# A helical minibinder against Bsr5794

The starting design is a 92-residue minibinder that lays its third helix across the strands of its target, the Bsr5794 protein from Pseudomonadota.

Target: MAVDGKWNLTIKTPMGDQTGVLTLKQDGDALTGEMAGSSGNAPIENGAVEGDVLKWHAKVTSPMPITLEFEGKIDDGNLAGSVKLGAFGSSTFSGTPA

Starting binder: NDEKEKKEYKRKAEKIFRDAFEKLEKAIKDFKKTGGDEKDKREAKRDVIRIAREAREKFKKELGNSKFSPQVYEFSYFLLAAVIAAIFNAIQ

Predicted structure:
């Protein structure tokens, strides 16, 4: 399972697709990394690998305070999952190796 | 000088995205107060698209000629997309 590296994440919307960059590194059951942020890259938090499920949080302060809760799996080299966005609900994402 | 200009660029960009997210939050809250019929869904989806489009246009108009890279806010655009997708899921 090749977790380590950069991932091009994609969110599909009725208005088109948007991409973001996620960097992940697995160390046992721990998952570290960063997401591209408004002032640079923001470290992920609470990263864990539980079986084949990857979990991590991104605490965003700009443009507004929100904690994003990501959950995903790698299948055949591609990442897919969901993100919880507080009051806005949840959406899905996919990712490919960068 | 460049630090002052970069700080002002960041301030303007953050305001544009923050305003958009506040409007999106209001749009989903207002929709949840309706009966959720097809007219309500159509109006809410139209509002979400308008809010997102206006934010992108404002960014382009106010910050599009900046010497600072828009990639600095790539995550804010990603976050905006995730929020739009989540709201559309909730409206379905």
């Amino acid at each position: 399972m090749a977790v380590d590296g950069k991932w091009n994440l994609t969110i599909k919307t009725p208005m088109g697709d948007q991409t973001g960059v996620l960097t992940l590194k697995q160390d046992g059951d721990a998952l570290t990394g960063e997401m591209a942020g408004s002032s640079g890259n923001a470290p992920i938090e609470n990263g864990a690998v539980e079986g084949d499920v990857l979990k991590w949080h991104a605490k965003v302060t700009s443009p507004m305070p929100i904690t994003l809760e990501f959950e995903g799996k790698i299948d055949d080299g591609n990442l897919a999952g969901s993100v919880k966005l507080g009051a806005f609900g949840s959406s899905t994402f996919s990712g490919t190796p960068a | 000088n460049d630090e002052k200009e970069k700080k002002e660029y960041k301030r303007k960009a953050e305001k544009i995205f923050r305003d958009a997210f506040e409007k999106l939050e209001k749009a989903i809250k207002d929709f949840k107060k309706t009966g959720g019929d097809e007219k309500d869904k159509r109006e809410a989806k139209r509002d979400v698209i308008r809010i997102a489009r206006e934010a992108r246009e404002k960014f382009k108009k106010e910050l599009g000629n900046s010497k600072f890279s828009p990639q600095v806010y790539e995550f804010s655009y990603f976050l905006l997309a995730a929020v739009i997708a989540a709201i559309f899921n909730a409206i379905q």

On helix 3, the binder's Phe75, Phe78, Leu79 and Ala82 cover a hydrophobic target surface that includes Ile11, Met35, Leu68 and Leu85. Helix 1 meets the target loop around Pro63 and reaches target Phe88, while helix 2 rests on target Met15. All structures and outcomes here come from computation, so real binding may differ.

## Helix 3 and the target's strands

Round 1 puts Phe78Pro/Ala86Val/Ile87Met/Phe88Ala into the binder, for a large predicted loss. The variant cannot be placed reliably on the target. Binder Phe78 originally spans target Leu9, Ile11, Gln18 to Gly20 and Met35. Proline probably both empties that site and distorts the helix, though the other substitutions may contribute.

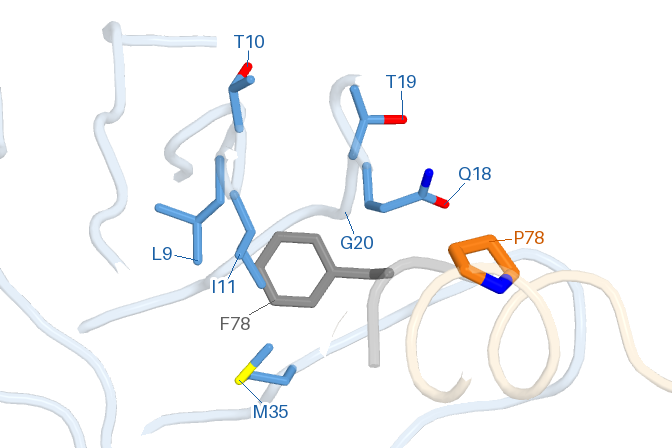
Phe78Pro beside target Leu9, Ile11 and Met35, with the old side chain gray, the new one orange and target residues blue. Dashes in these pictures mark polar contacts in a single prediction; a bond that most other predictions lack is treated as absent in the text.

## Helix 1 and the flanking contacts

Round 2, Lys32Arg, ranks better and becomes the baseline, the design on which further substitutions are made. The lysine only brushes target Ala87, whereas arginine hydrogen-bonds to its backbone. The longer reach and additional donors of arginine plausibly suit this loop.

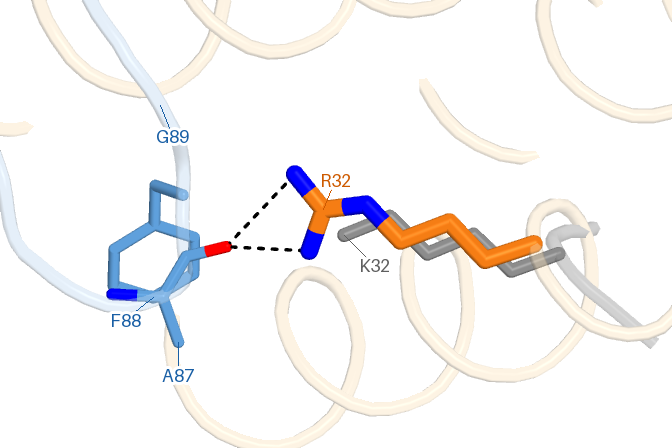
Lys32Arg beside target Ala87, Phe88 and Gly89.

In round 3, Lys7Arg/Phe21Leu/Ile49Leu/Val72Tyr leaves predicted binding about level and is not kept. Binder Leu21 still meets target Pro63 and Met64, and Leu49 still meets target Met15, so these hydrophobic swaps appear tolerated. The new tyrosine only grazes target Gly37 and Ser38, and position 7 has no stable partner.

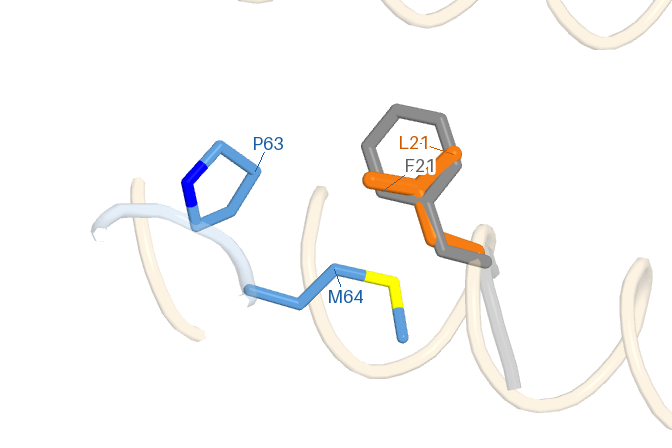
Phe21Leu with target Pro63 and Met64.

Ile28Leu, in round 4, makes no appreciable difference to the ranking, and the baseline stands. Leucine settles against target Phe88, which isoleucine only skims, but the closer contact brings no evident benefit.

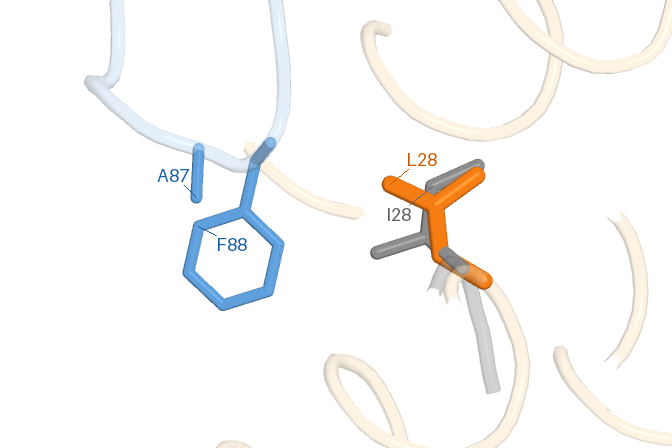
Ile28Leu near target Ala87 and Phe88.

## Along the strand face

Round 5 brings Glu25Asp/Val72Leu/Ala81Gly/Ala86Met, and predicted binding is much weaker. Binder Met86 spreads over more of the target, now reaching its Val83 to Leu85, but Gly81 gives up alanine's packing against target Ile11 and Gln18. Neighbouring binder residues lose hold of those two as well. Added bulk at one spot and a missing methyl at another may unseat helix 3.

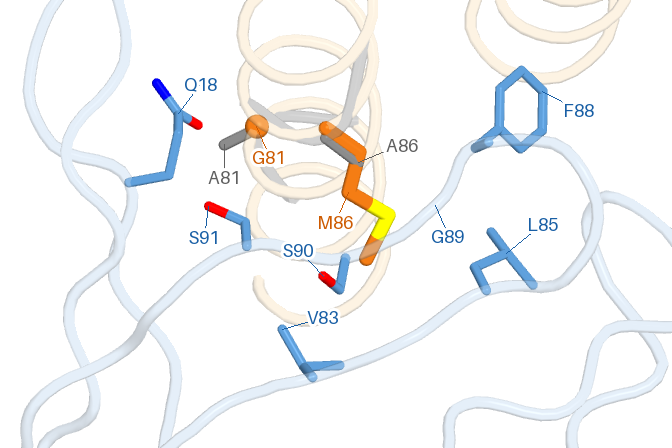
Ala86Met and Ala81Gly with target Gln18, Val83, Leu85 and Phe88 to Ser91.

Round 6, Glu14Asp/Phe21Leu/Val72Tyr/Glu74Arg, gives a predicted gain, and all four are carried forward. Where glutamate only grazes target Gln18, Arg74 hydrogen-bonds to the backbone and side chain of target Thr19. Binder Asp14 preserves the bond to target Ser62, while Leu21 and Tyr72 behave as in round 3. That makes Arg74 the likeliest contributor, although it is not tested alone.

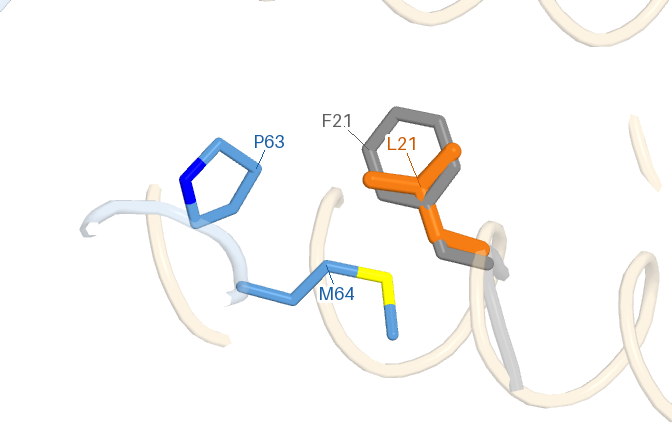
Phe21Leu alongside target Pro63 and Met64.

With Ala52Trp/Phe75Tyr/Tyr77Gln/Ile87Trp, round 7 ranks far worse. Binder Tyr75 hydrogen-bonds to the backbone of target Ser62 but leaves target Met35 and Val60, suggesting that its hydroxyl fits the hydrophobic site poorly. Trp87 loses isoleucine's contact with target Phe88, and the binder's Arg32 and Arg74 both lose their bonds to the target backbone.

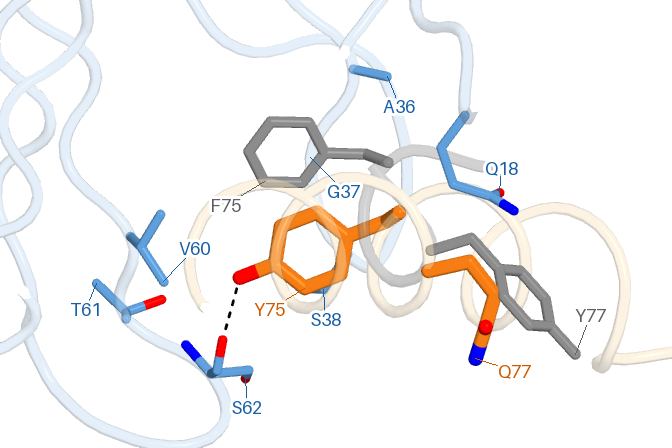
Phe75Tyr and Tyr77Gln with target Gln18, Gly37, Ser38, Val60 and Ser62.

## The polar rim

Round 8 tries Lys7Glu, with essentially unchanged predicted binding, so lysine stays. Neither side chain engages the target steadily, which may be why reversing the charge matters so little. Binder Tyr73 slips off target Ser38 at no apparent cost.

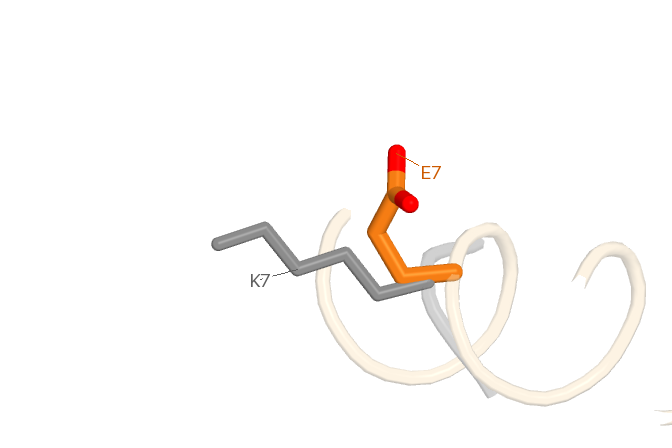
Lys7Glu, with no target residue near enough to be drawn.

In round 9, Lys10Gln/Arg32Leu/Tyr72Arg/Arg74Ser is predicted to weaken binding. Replacing the two arginines removes their hydrogen bonds to target Ala87 and Thr19, while binder positions 10 and 72 remain only loosely in touch. This fits the idea that those bonds help, without separating their contributions.

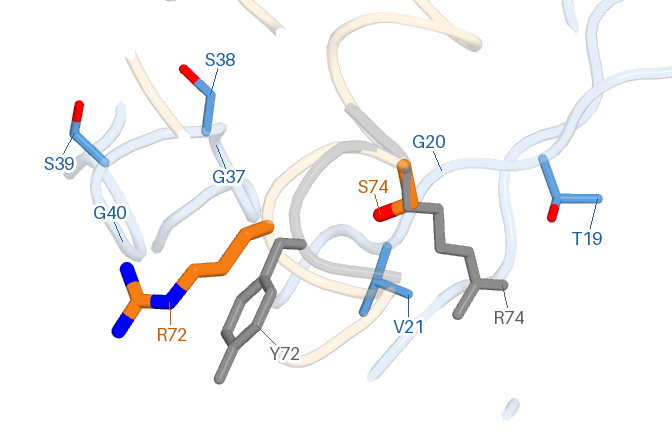
Tyr72Arg and Arg74Ser near target Thr19 and Gly37 to Ser39.

## The central patch and the target's Met15 loop

Round 10 combines Arg18Gly/Ile49Tyr/Ala52Lys/Leu79Lys and ranks far worse. No dependable model of the complex emerges, so only the old contacts offer clues. Binder Leu79 lies among target Pro63, Ile66 and Leu68, where a lysine's charge would probably be costly to bury. Glycine at 18 also removes a side chain that rests on target Pro63.

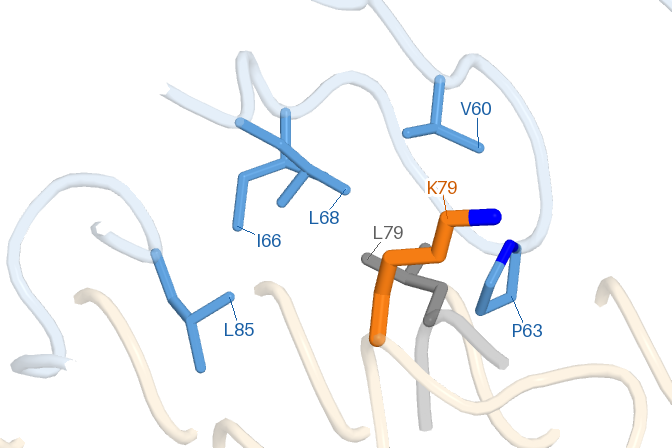
Leu79Lys among target Val60, Pro63, Ile66, Leu68 and Leu85.

Glu25Asn/Arg53Ile/Arg74Tyr/Tyr77Leu follows in round 11, with a large predicted loss. Locally, the contacts do not explain it: Tyr74 hydrogen-bonds to target Thr19 and Gly20, and Ile53 picks up target Met15. The cost may lie elsewhere, since binder Ala52, Leu79 and Ala81 lose their packing against target Met15, Pro63 and Ile11, respectively.

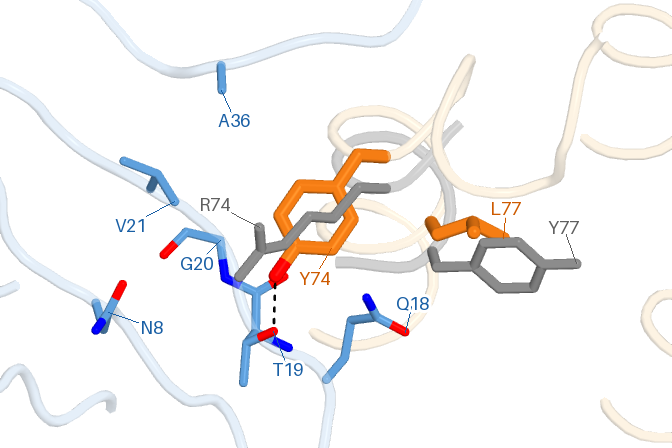
Arg74Tyr and Tyr77Leu beside target Gln18, Thr19 and Gly20.

Round 12, Ala52Leu/Phe75Gln/Ala81Thr/Val83Leu, is predicted to weaken binding sharply. The binder's placement becomes uncertain. Glutamine puts a polar group where the ring of Phe75 covers target Met35 and Val60, and the other three substitutions enlarge side chains already against the target. Lost hydrophobic burial and crowding are both plausible causes.

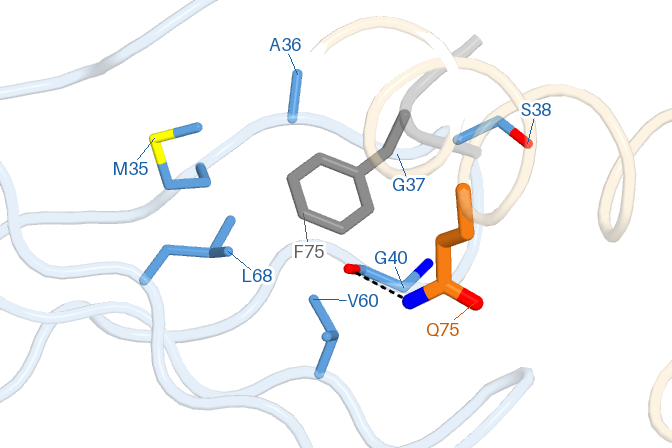
Phe75Gln with target Met35, Gly37, Val60 and Leu68.

## Helix 3 and the surrounding loops

For round 13, Arg18Met/Glu25Phe/Arg32Met/Ala85Leu, predicted binding is far weaker. There is no trustworthy bound arrangement to inspect. Methionine cannot reproduce the hydrogen bond from Arg32 to target Ala87, and larger groups at binder positions 25 and 85 might crowd target Phe88 and Ile11 to Thr13. No single substitution can be blamed.

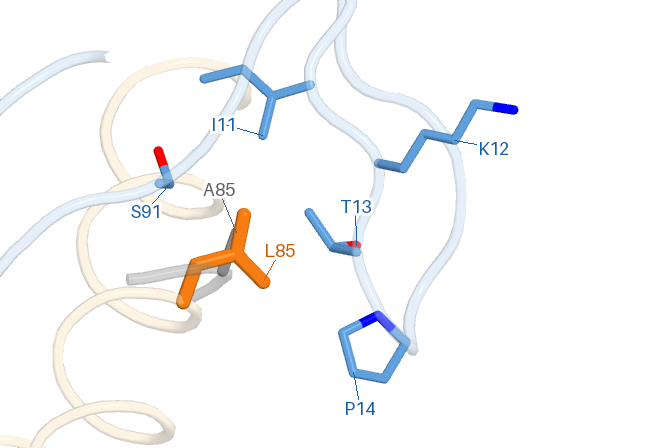
Ala85Leu near target Ile11 to Pro14 and Ser91.

Round 14 makes Tyr73Phe/Ser76Asp/Ile87Ala/Asn89Ile and ranks much worse. Binder Asp76 gains a hydrogen bond to target Ser38, but the alanine at 87 no longer reaches target Phe88. Ile89 trades a bond to the backbone of target Ser90 for packing against the adjacent Ser91, and Arg74 loses its bond to the target backbone. Together these losses seem to outweigh the new contacts.

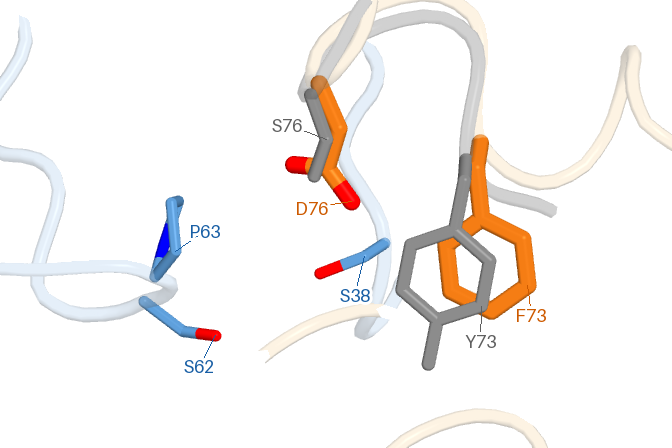
Ser76Asp and Tyr73Phe with target Ser38, Ser62 and Pro63.

In round 15, Ile49Pro/Phe75Tyr/Leu79Ile/Phe88Lys produces a large predicted loss. Binder positions 49 and 88 let go of target Met15 and Pro14, and proline may disturb helix 2. Tyr75 again loses target Met35, while Ile79 meets target Val60 in place of Pro63, Ile66 and Leu68. Both the centre and the edge of the interface appear to suffer.

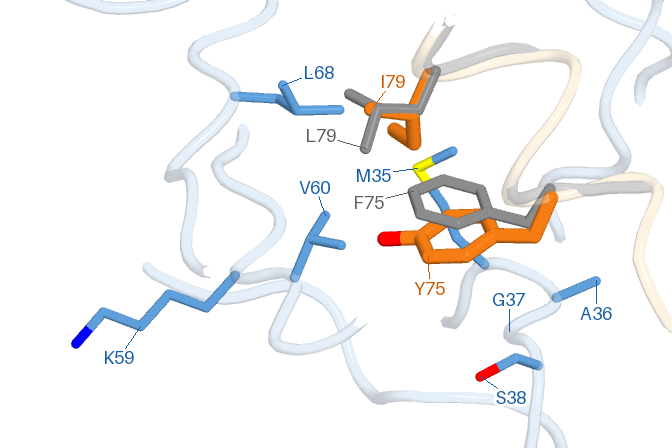
Phe75Tyr and Leu79Ile beside target Met35, Gly37, Val60 and Leu68.

Round 16, Phe17Leu/Glu25Met/Ser76Gly/Ala85Met, is predicted to strengthen binding and replaces the baseline from round 6. Binder Met85 lies against target Ile11, Thr13 and Pro14, a region that alanine hardly reaches, and Met25 covers target Ala87 as well as Phe88. Leu17 keeps target Pro63, Gly76 has no steady partner, and Arg74 loses its bond to the side chain of target Thr19. Flexible methionines may fit better than the leucine and phenylalanine of round 13, but neither round isolates them.

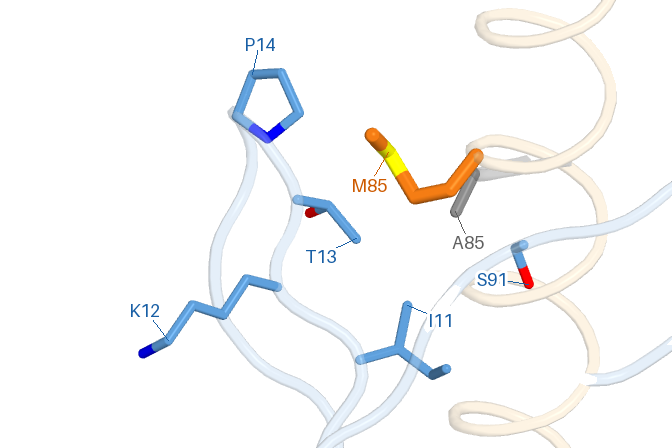
Ala85Met near target Ile11, Thr13 and Pro14.

## What the target wants

The best design comes from round 16 and ranks far better than the start, with a confidently modelled interface. It carries Glu14Asp/Phe17Leu/Phe21Leu/Glu25Met/Lys32Arg/Val72Tyr/Glu74Arg/Ser76Gly/Ala85Met.

Final binder: NDEKEKKEYKRKADKILRDALEKLMKAIKDFRKTGGDEKDKREAKRDVIRIAREAREKFKKELGNSKFSPQYYRFGYFLLAAVIMAIFNAIQ

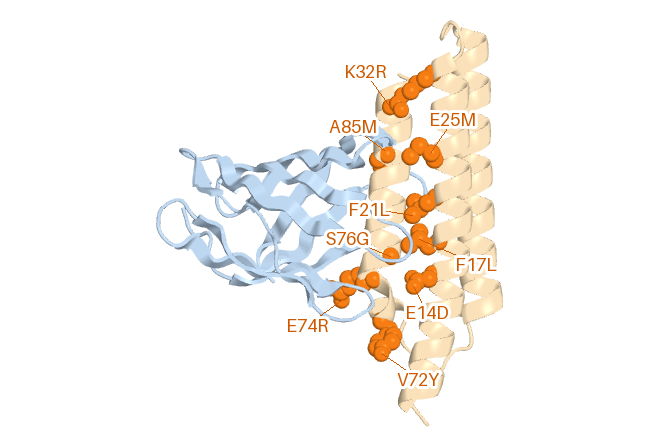
The final complex, with the target pale blue, the binder pale orange and side chains that differ from the start as orange spheres.

The predictions favor a hydrophobic face on binder helix 3, with Phe75, Phe78 and Leu79 over the target's strands and small alanines at 81, 82 and 86. Near the end of that helix, the binder's Met85, Ile87 and Phe88 supply nonpolar packing, and its Asn89 bonds to the target backbone.

On helix 1, they favor a hydrogen-bonding side chain at 14 for target Ser62 and nonpolar ones at 17, 21 and 25 for target Pro63, Met64 and Phe88. Arginine at 32, reaching the backbone of target Ala87, is the only predicted gain traced to a single substitution. On helix 3, arginine at 74 also appears useful beside target Thr19.

The things to avoid, all inferred from combined substitutions, are proline within the helices, polar or charged groups at binder positions 75 and 79, and new peripheral contacts made at the expense of the central packing.